# Mutating a nanobody against HapK

The target is the REDY-like protein HapK from an Actinomycetes bacterium, possibly one domain of it, and the binder is a 119-residue nanobody. All structures and outcomes here are computed, and none comes from an experiment.

Target sequence: MKIFVLYRLKDGVSFDTYKRWSLGEDQPTLRVHTDVARFSVYATTAADASTAPYDVVEEIEVADLEAWTRVTESSDVKALGPAFEGFVDPDSVCILLGEEIAE

Starting nanobody: QVQLVESGGGLVQAGGSLRLSCAASGSIFSGSDVGWYRQAPGKQRELVAAISYGGDTDYADSVKGRFTISRDNAKNTVYLQMNSLKPGDTAVYYCNLELLLRMVEFSYWGQGTQVTVSS

Backbone model:
């Protein structure tokens, strides 16, 4: 199953600082978990406006929500919480559960 | 949208039994922790029993040995078997579903079901 996590960065947050944390801390921590089949992070912009509704889109692949909960409740992933809360506008967070339309 | 529907409440004599059910709509049940809470008039809502997404259970001291929580992930349903009921168990019982997705906590509540235990 796919999980999409969409959010804006807080006003005053440097995108370069977020990117360093994403590449150096967040992504490596999530990717050591065997339950995470894929984790990709995209910087996003609106095609038609200077201000996008989201700055970041995360694409996560897991077998099911039980597998994802095992990952998110692990101590190493929980330790990412303070930094994530410092970067991300909490009112902007949108989480979508996706199944591929196929066949 | 996630909706929780409690059922199985009613009027019962002291020493009797009831089985509460909480049916969840939506796709988030299997990754969620589920709890039964109760609220008597003029009192704060209190935890009665909880079951984790992995099946680990916890109980309030006042119900240990009398109540059993269980879950059926195939049916998106949590049960509370209540045995040896006492007048002090009289309350509205609420189902709560909690899930942590990417540092965002989701919490959902049912409408509640009344349990009345007569002496």
């Amino acid at each position: 199953m796919k999980i999409f996590v969409l959010y804006r960065l807080k006003d005053g947050v440097s995108f370069d600082t977020y990117k360093r944390w994403s590449l150096g801390e967040d992504q490596p921590t999530l990717r050591v978990h065997t339950d995470v089949a894929r984790f990709s992070v995209y910087a996003t912009t609106a095609a038609d406006a200077s201000t996008a509704p989201y700055d970041v889109v995360e694409e996560i692949e897991v077998a099911d929500l039980e597998a994802w909960t095992r990952v998110t409740e692990s101590s190493d992933v929980k330790a990412l919480g303070p930094a994530f809360e410092g970067f991300v506008d909490p009112d902007s967070v949108c989480i979508l559960l996706g199944e591929e339309i196929a066949e | 949208q996630v909706q929780l529907v409690e059922s199985g409440g009613g009027l019962v004599q002291a020493g009797g039994s009831l089985r509460l059910s909480c049916a969840a709509s939506g796709s988030i049940f299997s990754g969620s922790d589920v709890g039964w809470y109760r609220q008597a008039p003029g009192k704060q809502r209190e935890l009665v029993a909880a079951i984790s997404y992995g099946g680990d259970t916890d109980y309030a001291d006042s119900v240990k040995g009398r109540f059993t929580i269980s879950r059926d992930n195939a049916k998106n349903t949590v049960y509370l078997q209540m045995n040896s009921l006492k007048p002090g168990d009289t309350a509205v019982y609420y189902c709560n579903l909690e899930l942590l997705l990417r540092m965002v906590e989701f919490s959902y509540w049912g409408q509640g079901t009344q349990v009345t235990v007569s002496s």

Residues are numbered sequentially along each chain, not by an antibody scheme.

The starting design touches HapK with all three binding loops. In CDR1, I28 rests on target L65, and the backbone of G31 hydrogen-bonds to target T69. In CDR2, Y53 lies against the helical target residues E66, T69 and R70.

In CDR3, the backbone of L100 hydrogen-bonds to target T72, while L101, V104 and F106 gather around I95 on a target strand. R102 lies against target V5, W68 and F84 and forms salt bridges with target D26 and E58. M103 covers a helical patch of target V77, L80, G81 and F84.

Each mutant is built on the best design so far, the incumbent, and compared with it. Mutations always refer to the nanobody.

## Y53R/L100R/F106Y

Arginines replace Y53, which lies on target E66, T69 and R70, and L100, whose backbone bonds to target T72. F106, on target I95, gains a hydroxyl.

The mutant underperforms the starting design in silico. It has no reliable pose, so contacts cannot explain the loss. An arginine near target R70 might be repelled, but no single mutation is isolated.

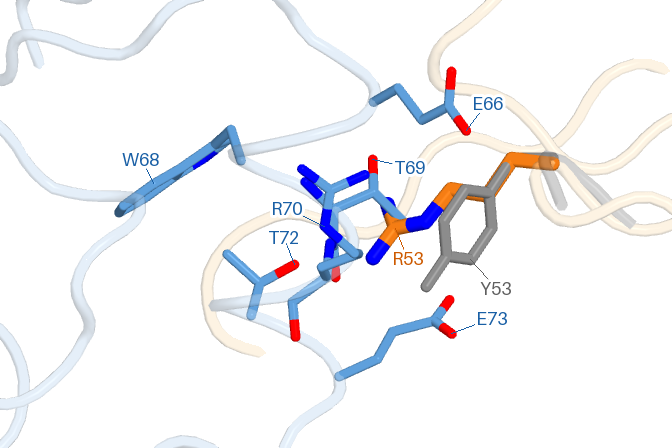
Y53R near target E66, T69 and R70, with the mutant laid onto the earlier pose; in close-ups the old side chain is gray, the new one orange and target residues blue. The close-ups each come from a single predicted structure, whose polar contacts are dashed; the text counts only contacts that most of the models share.

## L101F/R102L/M103V

Three consecutive CDR3 residues change: L101 on target I95, R102 with its salt bridges to target D26 and E58, and M103 on the helical patch.

In silico, this mutant underperforms by a wide margin, and its placement is uncertain. Leucine cannot form salt bridges and valine has less reach than methionine, so either could contribute.

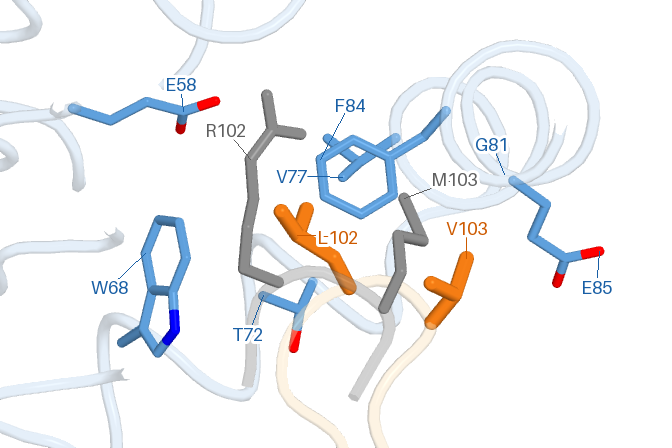
R102L and M103V with target E58, W68, V77 and F84.

## L99I

L99 in CDR3 has no consistent contact with the target. Isoleucine keeps its size but moves the branch closer to the backbone.

This mutant outperforms the starting design in silico and becomes the incumbent. I99 grazes target L65 and T69. Such light contact explains little, though the branching may help hold the loop in a suitable shape.

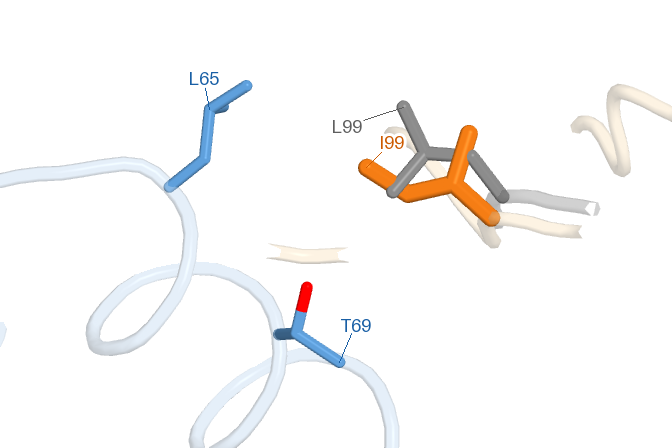
L99I beside target L65 and T69.

## S30K/I99P/R102Y

S30 in CDR1 brushes target L65 and E66, I99 grazes target L65 and T69, and R102 pairs with target D26 and E58. They become lysine, proline and tyrosine.

The result heavily underperforms in silico, with no dependable pose. Tyrosine removes the charge at 102 and proline restricts the CDR3 backbone, but their effects cannot be separated.

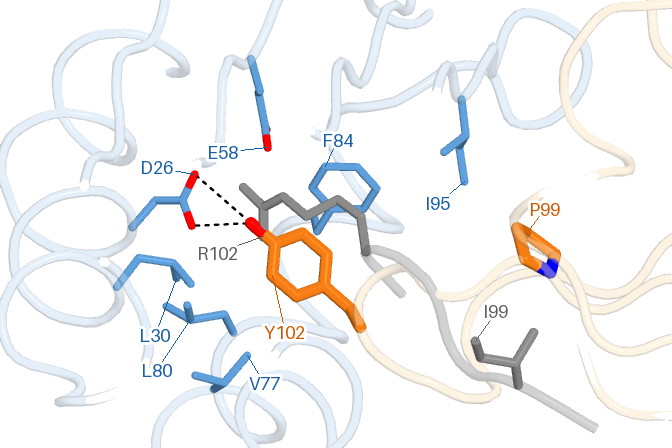
R102Y and I99P with target D26, E58, F84 and I95.

## I28L/G31Y/R102D

I28, on target L65, becomes its isomer. G31, bonded to target T69, gains an aromatic ring, and the salt-bridging R102 has its charge reversed.

The mutant badly underperforms the incumbent in silico and finds no convincing position. An aspartate facing target D26 and E58 would be expected to repel them, although the ring at 31 may also interfere.

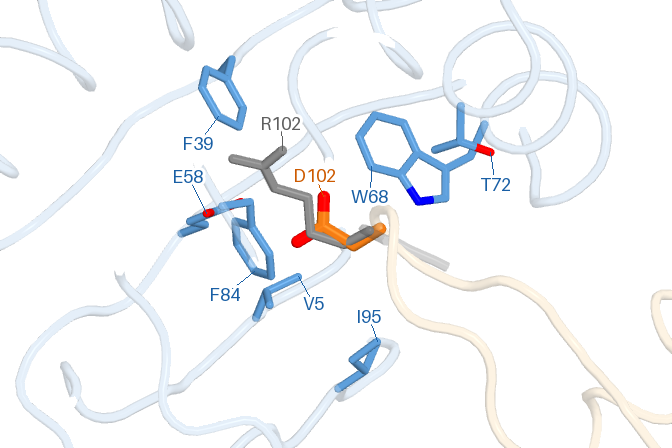
R102D among target V5, F39, E58 and F84.

## Y53D/L101M/F106Y

Aspartate replaces Y53 on the target helix bearing E66, T69 and R70. L101 and F106, both against target I95, become methionine and tyrosine.

Together these mutations underperform sharply in silico, and the pose is unresolved. Trading a broad ring for a short acid near target E66 is a possible cause, untested on its own.

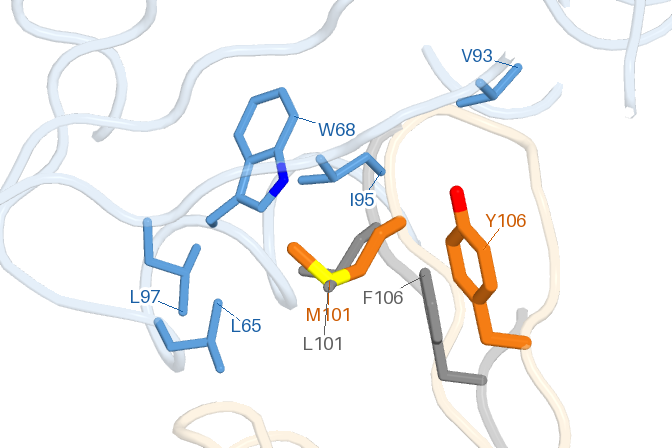
L101M and F106Y near target V93, I95 and L97.

## I28L/G54S/L100V

I28 rests on target L65, and G54 in CDR2 skims target E66. In the incumbent, L100 both lies against target T72 and bonds to it through the backbone.

This combination outperforms the incumbent in silico and replaces it, so all three mutations carry forward alongside L99I. L28 still rests on target L65, S54 has no lasting contact, and V100 only brushes target W68 and T72, without the hydrogen bond. Elsewhere, Y53 gains contact with target E73 and R102 loses it with target W68. The loops may settle a little differently, but the contacts do not clearly explain the gain.

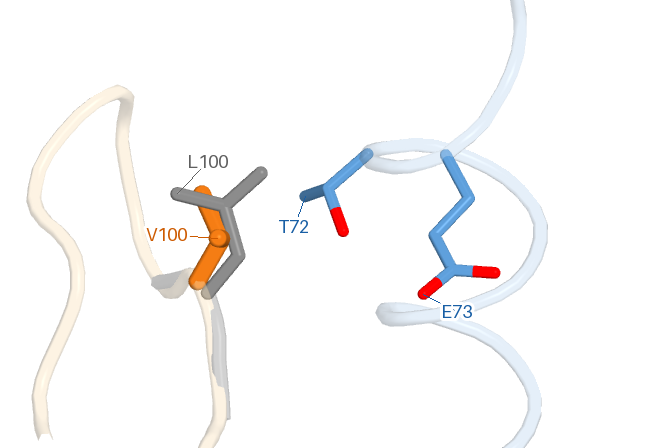
L100V next to target T72 and E73.

## G31L

G31 hydrogen-bonds to target T69 through its backbone. Here it alone changes, acquiring a bulky hydrophobic side chain.

The mutant underperforms severely in silico and cannot be placed reliably. Leucine has the backbone groups needed for the same bond, so the likely problem is shape. Glycine may permit a close approach to the helix, or a loop conformation, that a side chain prevents.

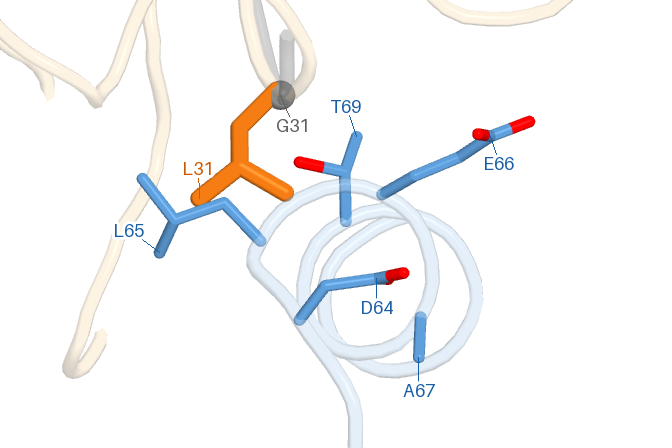
G31L near target L65, E66 and T69, with the mutant laid onto the earlier pose.

## S27L/S30Y/M103V

Two CDR1 serines grow: S27, lightly touching target L65 and L97, and S30, lightly touching target L65 and E66. M103 shrinks over target V77, L80, G81 and F84.

In silico, the mutant underperforms by a long way. L27 and Y30 still make only glancing contacts, while V103 keeps target G81 and F84 but loses V77 and L80. Nanobody L28 gains contact with target L97, and nanobody D33 no longer sits near the like-charged target E73. Neither change rescues the design, and poorer coverage of the helical patch is a plausible reason.

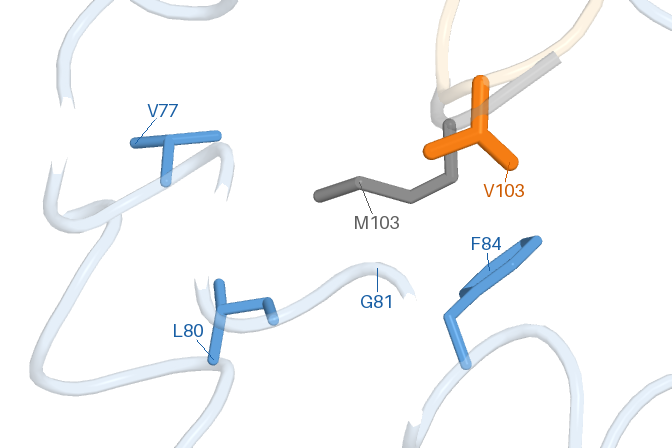
M103V against target V77, L80, G81 and F84.

## S30D/Y53N/L101A

S30 brushes target L65 and E66, and Y53 now spans target E66, T69, R70 and E73. L101 rests on target I95, with its backbone bonded to target W68.

With aspartate, asparagine and alanine in their places, the design greatly underperforms in silico. No trustworthy pose emerges. Two large side chains shrink and an acid appears near target E66, and any of these could matter.

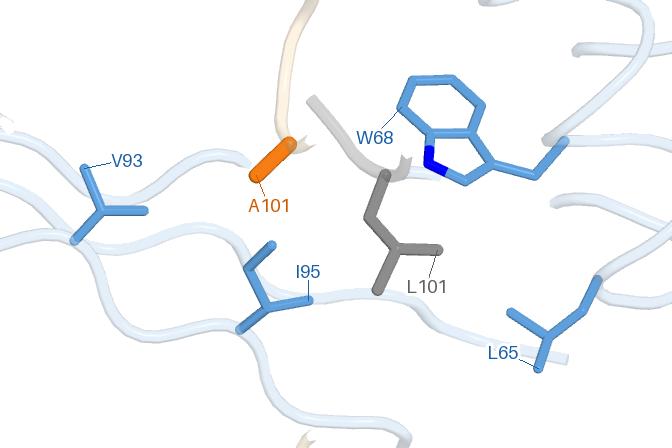
L101A near target L65, W68, V93 and I95.

## L28I/G31T/R102I

L28, on target L65, reverts to isoleucine. Threonine replaces G31 at target T69, and isoleucine replaces R102, which touches target V5 and F84 and pairs with target D26 and E58.

This mutant strongly underperforms in silico, and it docks differently. I28 moves to target C94, T31 grazes target I95, and I102 keeps only target V5. Losing both the T69 hydrogen bond and the salt bridges may leave too little to hold the earlier orientation.

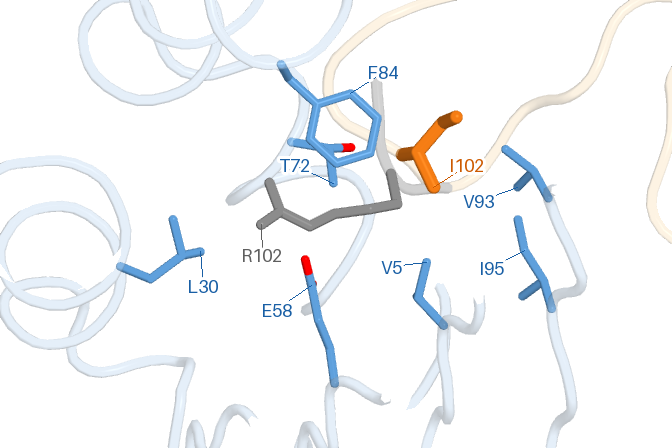
R102I with target V5, E58, F84 and I95.

## G31T/R102Y/M103Q

G31 at target T69 again becomes threonine. The salt-bridging R102 becomes tyrosine, and M103 on the helical patch becomes polar glutamine.

Here the design underperforms markedly in silico, in an altered pose. T31 rests on target L65 and Q103 on target K78. Y102 hydrogen-bonds to target D26 and E58 and lies against target D26, L30, V77, L80 and F84. That looks like a good fit, but one well-connected residue apparently cannot offset the lost charge pairing and the displacement of its neighbors.

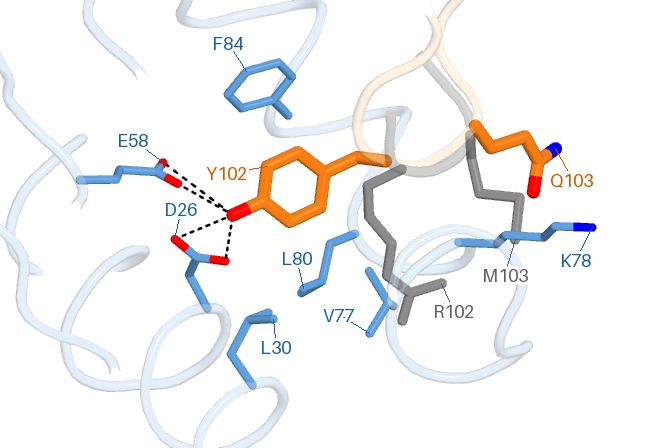
R102Y and M103Q with target D26, E58, K78 and F84, the old binder laid onto the new pose.

## R102I

R102 touches target V5 and F84 and forms salt bridges with target D26 and E58. Isoleucine offers a shorter, purely hydrophobic alternative.

Alone, this mutation makes the design underperform drastically in silico, with no reliable pose. The site probably needs both features of arginine: a long chain to pass the hydrophobic residues and a positive tip to meet the acids. That fits the losses in the leucine, tyrosine and aspartate mutants too.

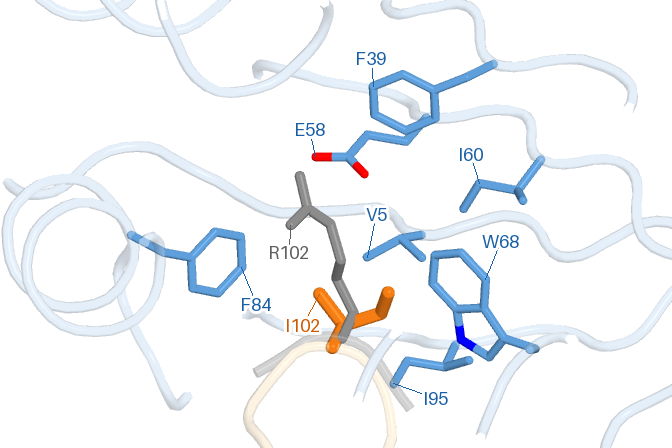
R102I among target V5, F39, E58 and F84.

## M103P

M103 stretches across target V77, L80, G81 and F84. Proline is compact and constrains the backbone.

The mutant substantially underperforms the incumbent in silico. P103 reaches only target F84, and Y53 loses its contact with target E73. As with valine, a short side chain seems to leave the patch uncovered, and proline may also distort the loop.

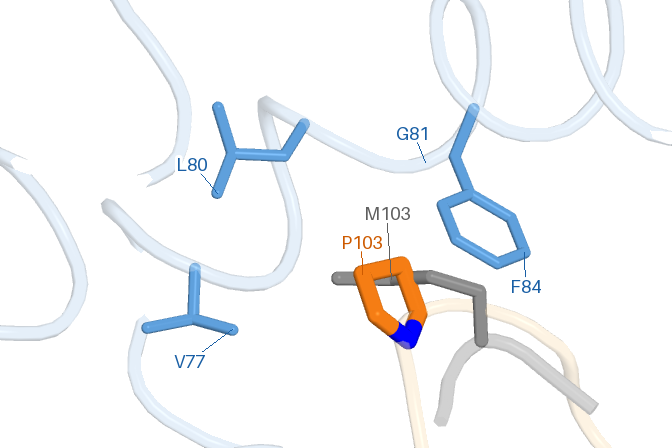
M103P beside target V77, L80, G81 and F84.

## S27D

S27 makes light contact with target L65 and L97. Aspartate adds a negative charge there.

In silico, the mutant is about level with the incumbent, which stays. D27 touches the same residues just as lightly, suggesting that this position sits at the rim, where a charge can remain in water.

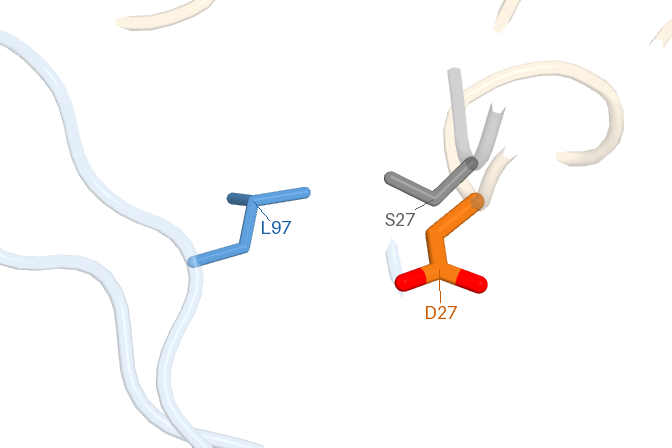
S27D near target L97.

## S32A/M103F/F106Y

S32 in CDR1 has no consistent target contact. M103 covers target V77, L80, G81 and F84, and F106 rests on target I95.

The mutant outperforms the incumbent in silico and takes its place. A32 stays clear of the target, F103 covers the same patch, and Y106 keeps target I95. Nanobody V104, whose contact with target I95 had lapsed, regains it. Target E73 loses both its contact with Y53 and its unfavorable proximity to nanobody D33.

A rigid aromatic ring may fill the patch better than flexible methionine, but no mutant isolates it. F106Y also appeared in two underperforming mutants, a reminder that a combination's outcome says little about each member.

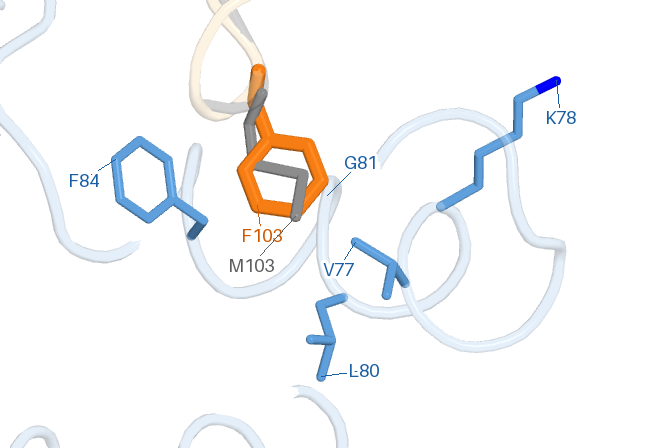
M103F against target V77, L80, G81 and F84.

## The resulting design

The best design overall carries I28L/S32A/G54S/L99I/L100V/M103F/F106Y. It far outperforms the start in silico, and its interface is predicted with confidence.

Final nanobody: QVQLVESGGGLVQAGGSLRLSCAASGSLFSGADVGWYRQAPGKQRELVAAISYSGDTDYADSVKGRFTISRDNAKNTVYLQMNSLKPGDTAVYYCNLEIVLRFVEYSYWGQGTQVTVSS

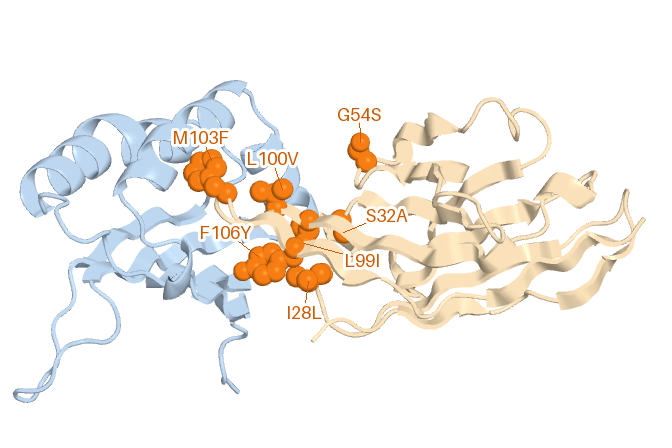
The final complex, with HapK pale blue, the nanobody pale orange and side chains that differ from the start as orange spheres.

## What HapK wants from a binder

The predictions favor a CDR3 that combines charge pairing with hydrophobic coverage. Arginine at nanobody position 102 meets target D26 and E58 while lying against V5 and F84. Position 103 suits a large hydrophobic residue, phenylalanine or methionine, spanning target V77, L80, G81 and F84. Nanobody L101, V104 and Y106 surround target I95, with V104 also reaching V93.

At the target helix bearing T69, the predictions favor glycine at nanobody position 31 and its backbone hydrogen bond. Tyrosine at 53 is worth keeping, although it was only replaced in combinations. Isoleucine is preferred to leucine at 99, and position 27 tolerates aspartate.

They argue against removing or reversing the charge at 102, adding a side chain at 31, and placing short or polar residues at 103. The computed gains came with conservative mutations that kept these features intact.